Q: What is the target?

A: A GNAT family acetyltransferase from Bacillota, possibly just one domain of it.

Q: These are the starting sequences.

Target: MKAYLEDTMRYTREETLPEGMVLATQFLCIRKSDNRLVGMIQVRHYLNDFLRTFGGHIGYSVRPSERRKGYASWMLKNVQPYCKSLGLSEILVCCLDTNEGSRRTILKNGGRFDGTAYRADENKTLERYWFTL

Minibinder, 88 residues: ELYLVALFFPFSDSAISSSQKKSAKKFLKKLLKKRKKEGKKDSRLTLDDVFELLIKILNKLKKKGVDKPVISSLLSFVLFYLLNLINP

The predicted pose of the binder on its target:
């Protein structure tokens, strides 16, 4: 199943991407004991205008029933070597100002606050954090 | 105890329309409802279950003639939606 998905999506990686798209790697986080999907973390390889302002290099989520178990921190820590392998010396990670869980995860892992950005089309405020790799 | 599985799905905020997102969510919900009828539980969603769902969505979008980069973005969107939709 994984190979079928990768083979089908290979053209996306090798072709010129449409305007507004960036190369990214989607990681699924699996617990070995029960083979359960507990979370995911996406690494955007570079920033376009939207990502530099709002989205950052990292988008992650933990399955609601699996939160508060350190999985977000684990994912954020464990993707950093991959980010280095892409040539990044720092990564931008954003969270909604209302998302206390993400803020705690970001700060616990050494994120340095860089201010906020208001996303008018969604009426949402993002907090912006930098990590030195 | 944990491990990561990498899939290459490019990111876009603007390459997929609100209509395409809505359609993909509706189809995912249909697939999850079918799983429930078959006695499968969302609390037991495994890596293989995720791949099976993604492949079904991929194949539907291919049949509709959706371009590969747009398919990739929709699969990424569906993954994040799936993760937040399913509660034990």
């Amino acid at each position: 199943m994984k190979a079928y998905l990768e083979d089908t999506m290979r053209y996306t990686r090798e072709e010129t991407l449409p305007e507004g798209m960036v190369l990214a790697t989607q990681f699924l986080c699996i617990r070995k004991s029960d083979n359960r999907l507990v979370g995911m973390i996406q690494v955007r390889h570079y920033l376009n205008d939207f990502l530099r302002t709002f989205g950052g290099h990292i988008g992650y989520s933990v399955r609601p029933s699996e939160r508060r178990k350190g999985y977000a921190s684990w994912m954020l820590k464990n993707v950093q070597p991959y980010c280095k392998s892409l040539g990044l010396s720092e990564i931008l990670v954003c969270c909604l100002d209302t998302n206390e869980g993400s803020r705690r995860t970001i700060l616990k892992n050494g994120g340095r606050f860089d201010g906020t950005a208001y996303r008018a089309d969604e009426n949402k405020t993002l907090e912006r954090y930098w990590f030195t790799l | 105890e944990l491990y990561l599985v990498a899939l290459f799905f490019p990111f876009s905020d603007s390459a997929i329309s609100s209509s395409q997102k809505k359609s993909a969510k509706k189809f995912l919900k249909k697939l999850l409802k079918k799983r429930k009828k078959e006695g499968k539980k969302d609390s037991r969603l495994t890596l293989d279950d995720v791949f099976e769902l993604l492949i079904k969505i991929l194949n539907k979008l291919k049949k509709k003639g959706v371009d590969k980069p747009v398919i990739s973005s929709l699969l990424s969107f569906v993954l994040f939606y799936l993760l937040n939709l399913i509660n034990p």

Where do they meet?

A: The binder's first strand pairs with the target strand around Q26 to I30. Its second helix lies against the target's N-terminal helix, and its third crosses the sheet near target M40. All structures and outcomes here are computed predictions, not laboratory measurements. Mutated residues are always the binder's, and the partners they touch are the target's.

Q: The first step is A6V. This strand alanine touches F27, and its backbone hydrogen-bonds to K2. What happens?

A: Predicted binding is reduced. Valine keeps both contacts, so they don't explain the loss; its branching may fit poorly here.

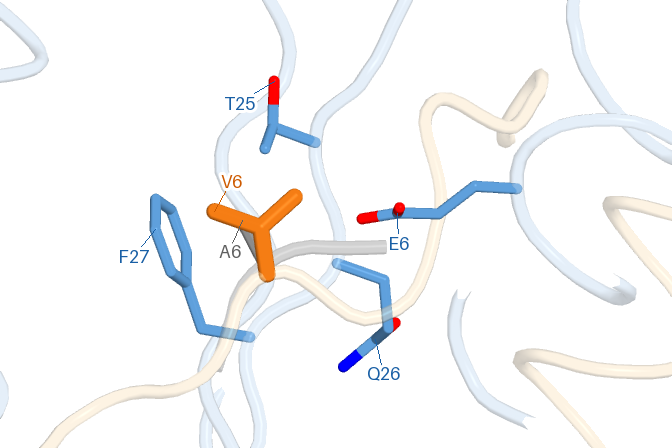
A6V beside target K2's neighbourhood residues E6, T25, Q26 and F27, with the old side chain gray, the new one orange and the target blue. Here and below, any dashes link polar atoms that lie close in one sampled model; the discussion ignores those that don't recur across predictions.

Q: What about F80N? The third-helix ring covers M40, Q42, G59, Y60 and S61.

A: Predicted binding is unchanged, so the starting design stays the incumbent, our best so far. Asparagine keeps only M40, suggesting the ring's broad coverage is dispensable.

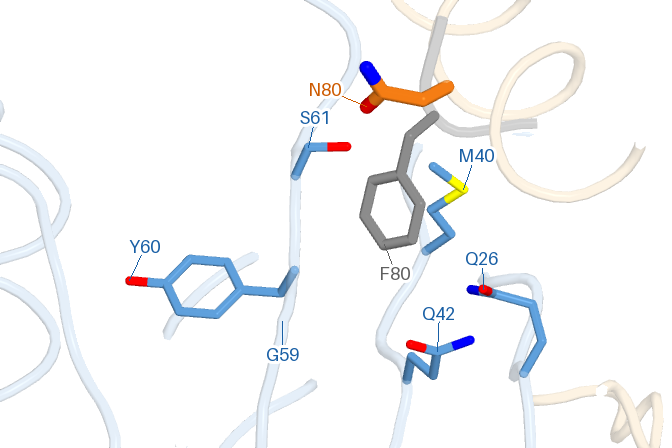
F80N with target M40, Q42 and S61.

Q: And F11Y? This loop residue pairs its backbone with V22 and touches V22, Q42, R44 and L51.

A: It is predicted to be harmless. Tyrosine keeps every contact, and its hydroxyl finds no partner.

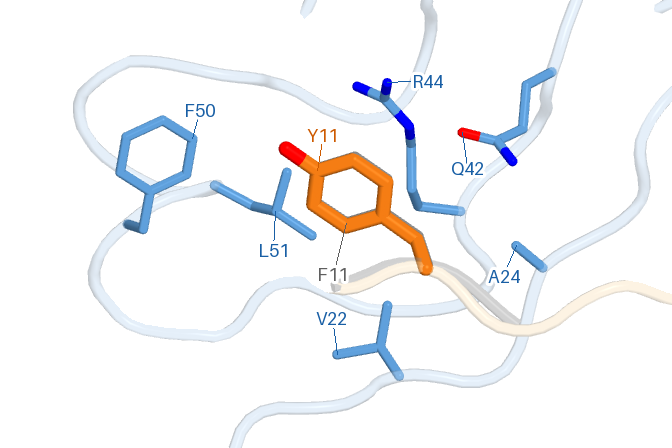
F11Y with target V22, Q42, R44 and L51.

Q: I55Y changes a second-helix residue resting on M1, Y4 and L5. How does it fare?

A: The modelled interaction stays about level. Tyrosine keeps M1 and Y4 but leaves L5, and contacts gained elsewhere may compensate.

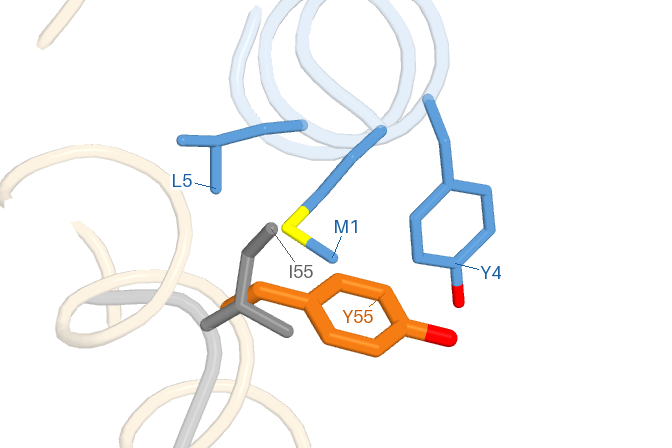
I55Y with target M1, Y4 and L5.

Q: Consider L2F/F9I/F11P. L2 nestles among C29, R31, Y71 and W74, F9 touches M9, and F11 pairs with V22.

A: Predicted binding is sharply reduced. F2 adds I30 and V38, and I9 keeps M9, but P11 touches only L17. Proline has no amide hydrogen, so the lost V22 pairing is a plausible cause, though the mutations aren't separated.

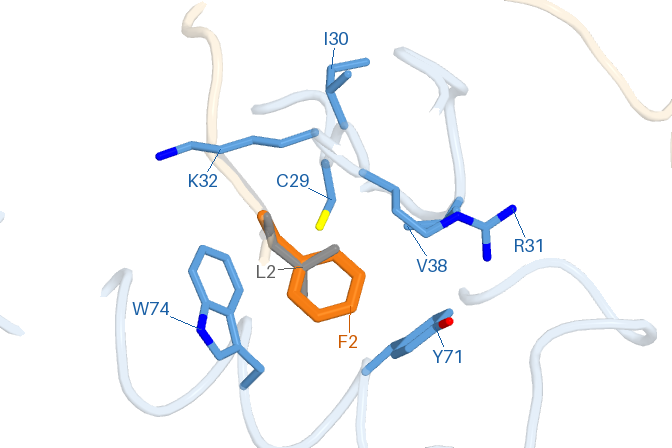
L2F with target C29, R31, Y71 and W74.

Q: What does L58Y do, where the second helix meets T8 and M9?

A: It is predicted to destabilize the complex. Tyrosine reaches both partners, but hydrogen bonds from binder A6 to K2 and binder N59 to Y4 disappear. The larger ring may nudge the helices out of alignment.

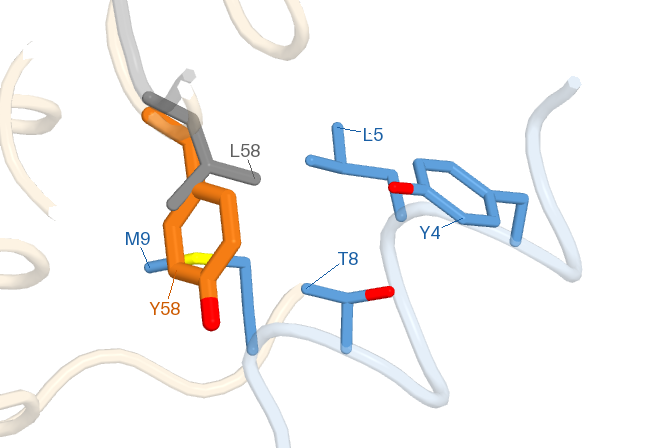
L58Y with target Y4, L5, T8 and M9.

Q: Take F8M/F11D/L54R. F8 grazes M9, A24 and T25, F11 lies by Q42 and R44, and L54 touches L5.

A: This is expected to be a much weaker binder. M8 meets T25, D11 keeps Q42 and the V22 pairing, and R54 has no steady partner. Several binder strand contacts with K2 and M9 also go. Charge beside the greasy L5 may be costly, but no single mutation can be blamed.

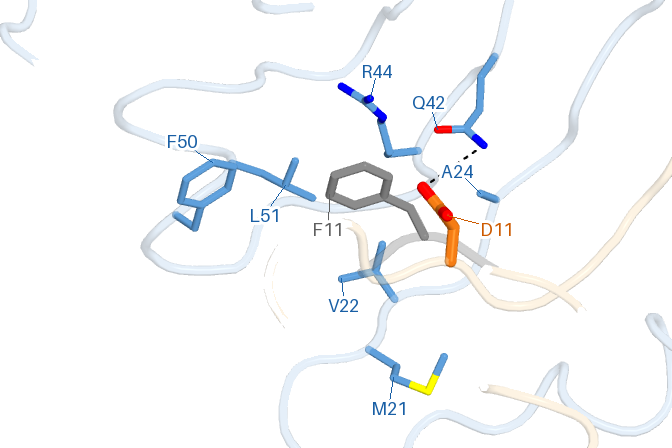
F11D with target V22, Q42 and R44.

Q: How about L79R? This third-helix leucine sits against Q26, L28 and M40.

A: It is predicted to be very harmful. Arginine loses all three partners and lies near the positively charged R44, probably trading nonpolar packing for repulsion.

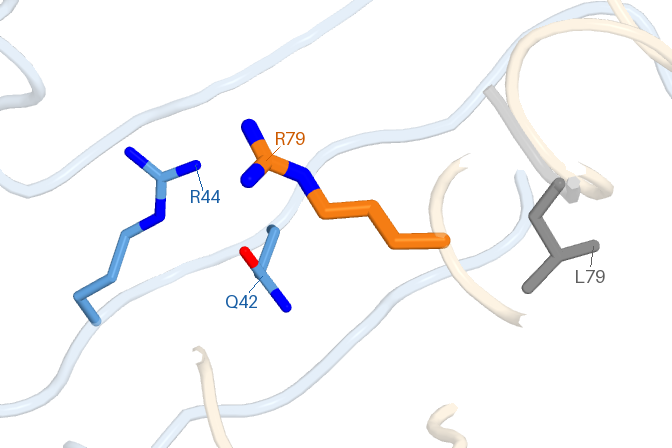
L79R with target Q42 and R44, the old binder overlaid on the new pose.

Q: And L79F, against those same three partners?

A: The modelled interaction gets much weaker. Phenylalanine keeps L28 and M40 but loses Q26. With both replacements failing, leucine's size and shape seem to matter as well as its hydrophobicity.

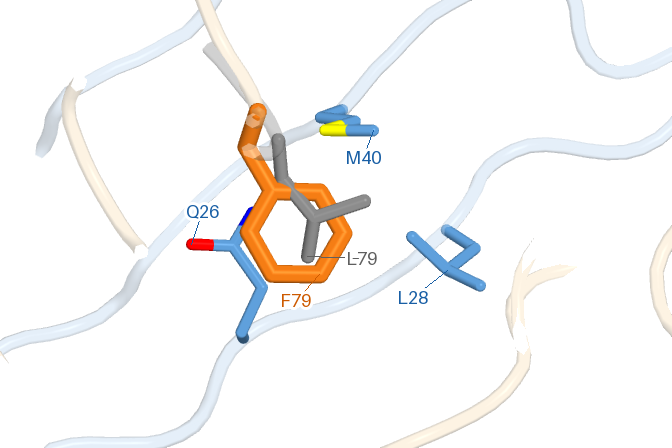
L79F with target Q26, L28 and M40.

Q: What of L2I/L54V/F80L? These touch the Y71 and W74 patch, L5, and the sheet around M40, respectively.

A: Predicted binding is greatly reduced. I2 exchanges R31 for I30, V54 loses L5, and L80 keeps only M40. Asparagine at 80 loses as much without harm, so suspicion leans toward positions 2 and 54.

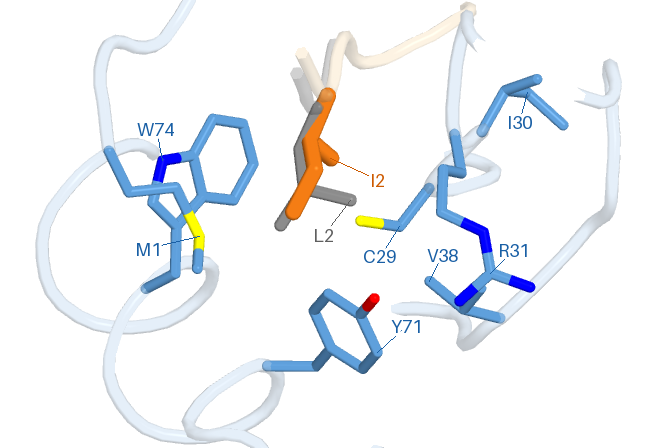
L2I with target C29, I30, R31, Y71 and W74.

Q: L4I alters a strand residue lying on F27, C29 and W74. What follows?

A: It is predicted to be harmful. Isoleucine merely brushes F27 and L28. Branching nearer the backbone probably denies it leucine's reach to C29 and W74.

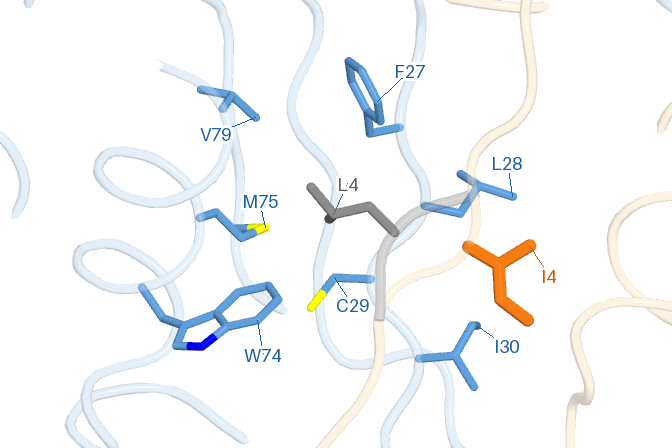
L4I with target F27, L28, C29 and W74.

Q: What about P69Y? This third-helix proline touches P18 and M21.

A: Predicted binding is improved, and this becomes the incumbent. Tyrosine keeps both partners, adds L17 and hydrogen-bonds to E15. A ring with a polar tip seems to suit this loop, which offers nonpolar surface beside an acid.

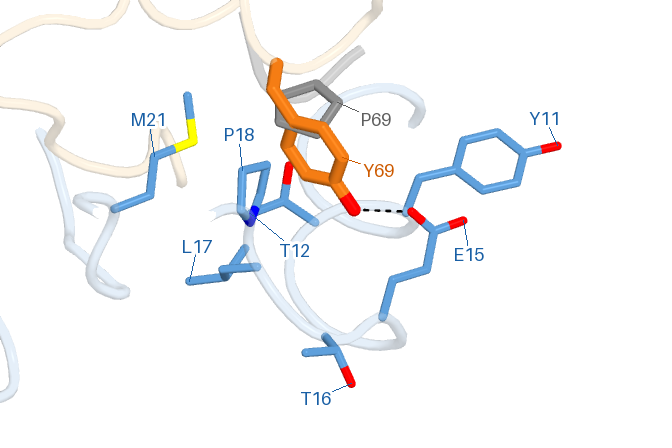
P69Y with target E15, L17, P18 and M21.

Q: On that incumbent comes Y3F/S76N/L82F. Y3 pairs with I30, touches I30 and K32, and hydrogen-bonds to N35. S76 currently has no steady partner, and L82 grazes R63.

A: The modelled interaction gets weaker, so the incumbent stays. N76 bonds to Q42 and F82 meets L37, while F3 loses the N35 bond. The missing hydroxyl could contribute, but its effect isn't isolated.

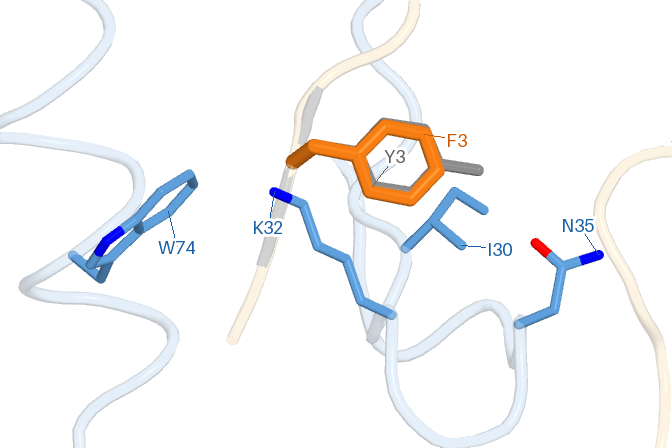
Y3F with target I30, K32 and N35.

Q: How does E1H/A15Y/L83V fare? E1 touches R31 and pairs with K32, A15 skims M21, and L83 covers L37, G39, M40, S61 and R63.

A: It is predicted to stabilize the complex, and all three mutations join P69Y in the new incumbent. H1 keeps only the K32 pairing, and Y15 rests on P18 and M21. V83 swaps L37 for V62 and gains a backbone hydrogen bond to R63. Binder F9 also pairs with A24. Better loop coverage and a closer helix fit may both help; the credit can't be divided.

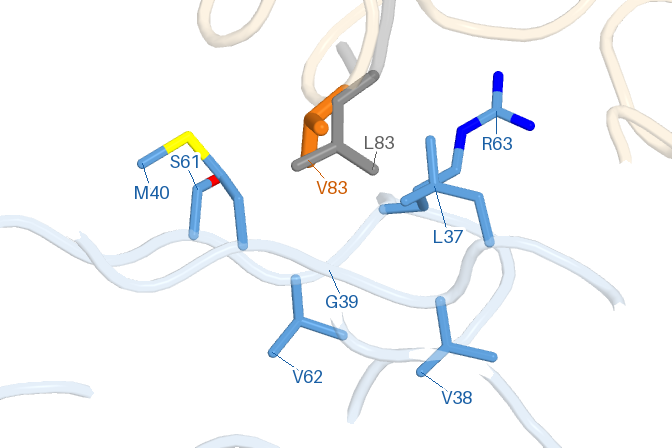
L83V with target L37, M40, S61, V62 and R63.

Q: Consider Y3V/F11Y/L85V. Y3 still bonds to N35, F11 now touches Q42 and R44 while pairing with V22, and L85 grazes R63 and P64.

A: Predicted binding is unchanged, and none is kept. V3 loses N35, Y11 adds packing with V22, F50 and L51, and V85 has no steady partner. Either the N35 bond matters little or the gains offset it.

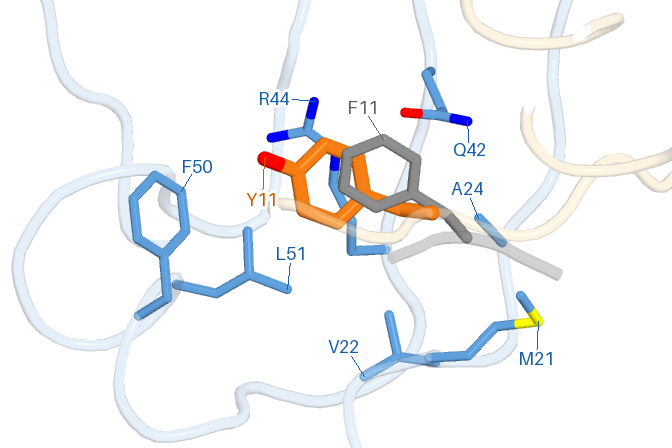
F11Y with target V22, Q42, R44, F50 and L51.

Q: And S76I? In this incumbent, the serine hydrogen-bonds to Q42.

A: It is predicted to be harmless, without replacing the incumbent. Isoleucine only skims Q26 and Q42, suggesting that bond contributes little.

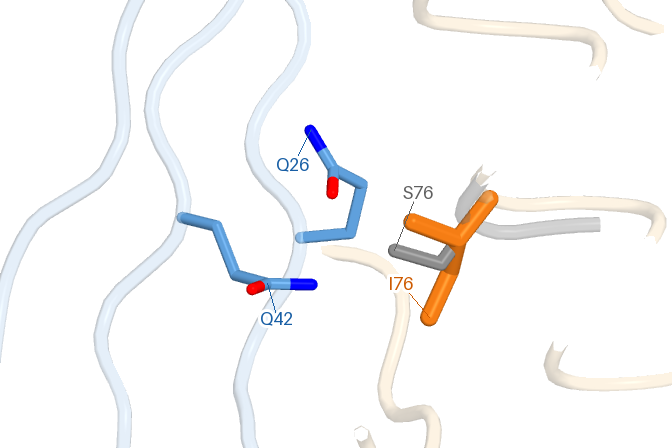
S76I with target Q26 and Q42.

Q: What does L2A/D48V/K62I do? L2 fills the patch of C29, R31, Y71 and W74, D48 touches M1, and K62 touches T8.

A: The result is expected to be a weaker binder. A2 keeps only W74, while V48 and I62 lose their partners. Leaving that largely nonpolar patch underfilled is one plausible cost among several.

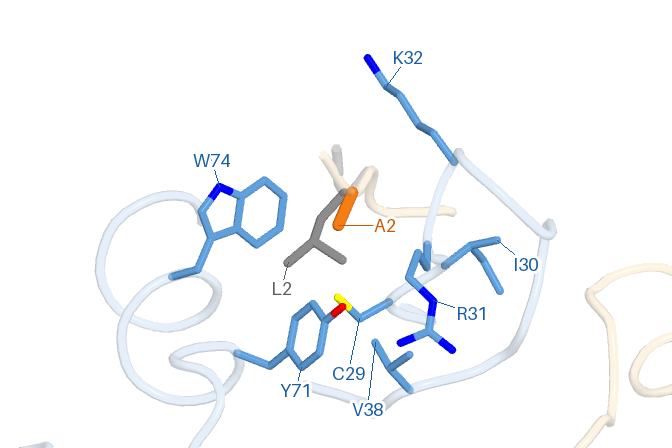
L2A with target C29, R31, Y71 and W74.

Q: Take A6S/F9M/D48E. A6 touches F27, F9 touches M9 and pairs with A24, and D48 meets M1.

A: The modelled interaction holds steady, so the incumbent stays. Those contacts survive, S6 adds a backbone hydrogen bond to K2, and the binder's new methionine reaches Q26. Serine's tolerance here fits the idea that position 6 prefers something small.

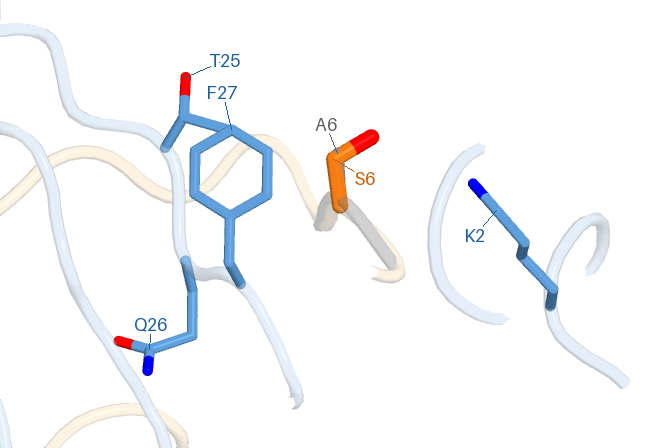
A6S with target K2, Q26 and F27.

Q: What about F11T, where the ring lies against Q42 and R44 and the backbone pairs with V22?

A: Predicted binding is unchanged, and the mutation isn't kept. Threonine retains only the V22 pairing, which suggests the backbone matters more here than the ring.

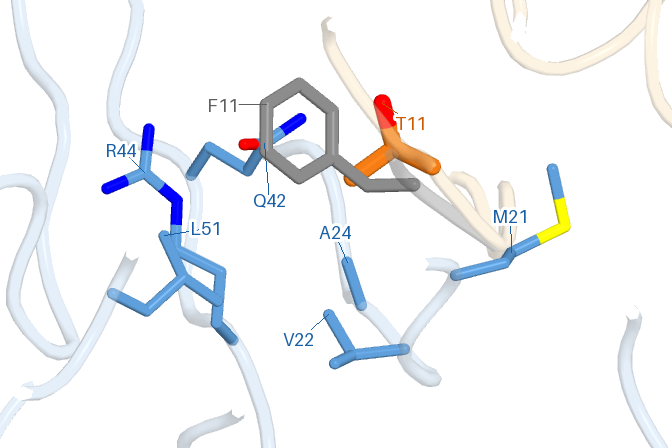
F11T with target V22, Q42 and R44.

Q: Which design is best overall?

A: The one carrying E1H/A15Y/P69Y/L83V. Its predicted binding is greatly improved over the start, and its modelled interface is confident.

Final design: HLYLVALFFPFSDSYISSSQKKSAKKFLKKLLKKRKKEGKKDSRLTLDDVFELLIKILNKLKKKGVDKYVISSLLSFVLFYLVNLINP

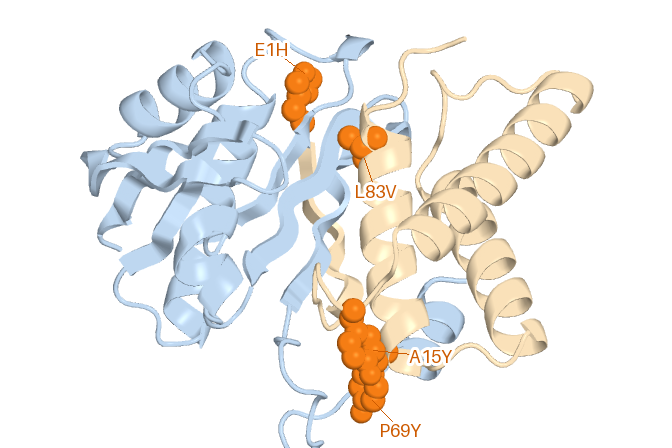
The final complex, target pale blue and binder pale orange, with side chains that differ from the start as orange spheres.

Q: So what does this target want from a binder?

A: The predictions favor a strand and adjoining loop whose backbone pairs with target K32, I30, L28, Q26, A24 and V22. They favor leucine at binder 4, reaching target W74, and at binder 79, against target L28, with a small residue at binder 6 and leucine over tyrosine at 58. Leucines at binder 2 and 54 also look worth keeping, though that evidence comes from combined mutations.

Tyrosine at binder 69 is favored against the target loop from E15 to M21, as is the combination of binder H1, Y15 and V83. Binder positions 11, 55, 76 and 80 tolerate some change. The predictions argue against arginine or phenylalanine at binder 79, branching near the backbone at 4 and 6, and probably proline at 11, where it breaks the backbone pairing.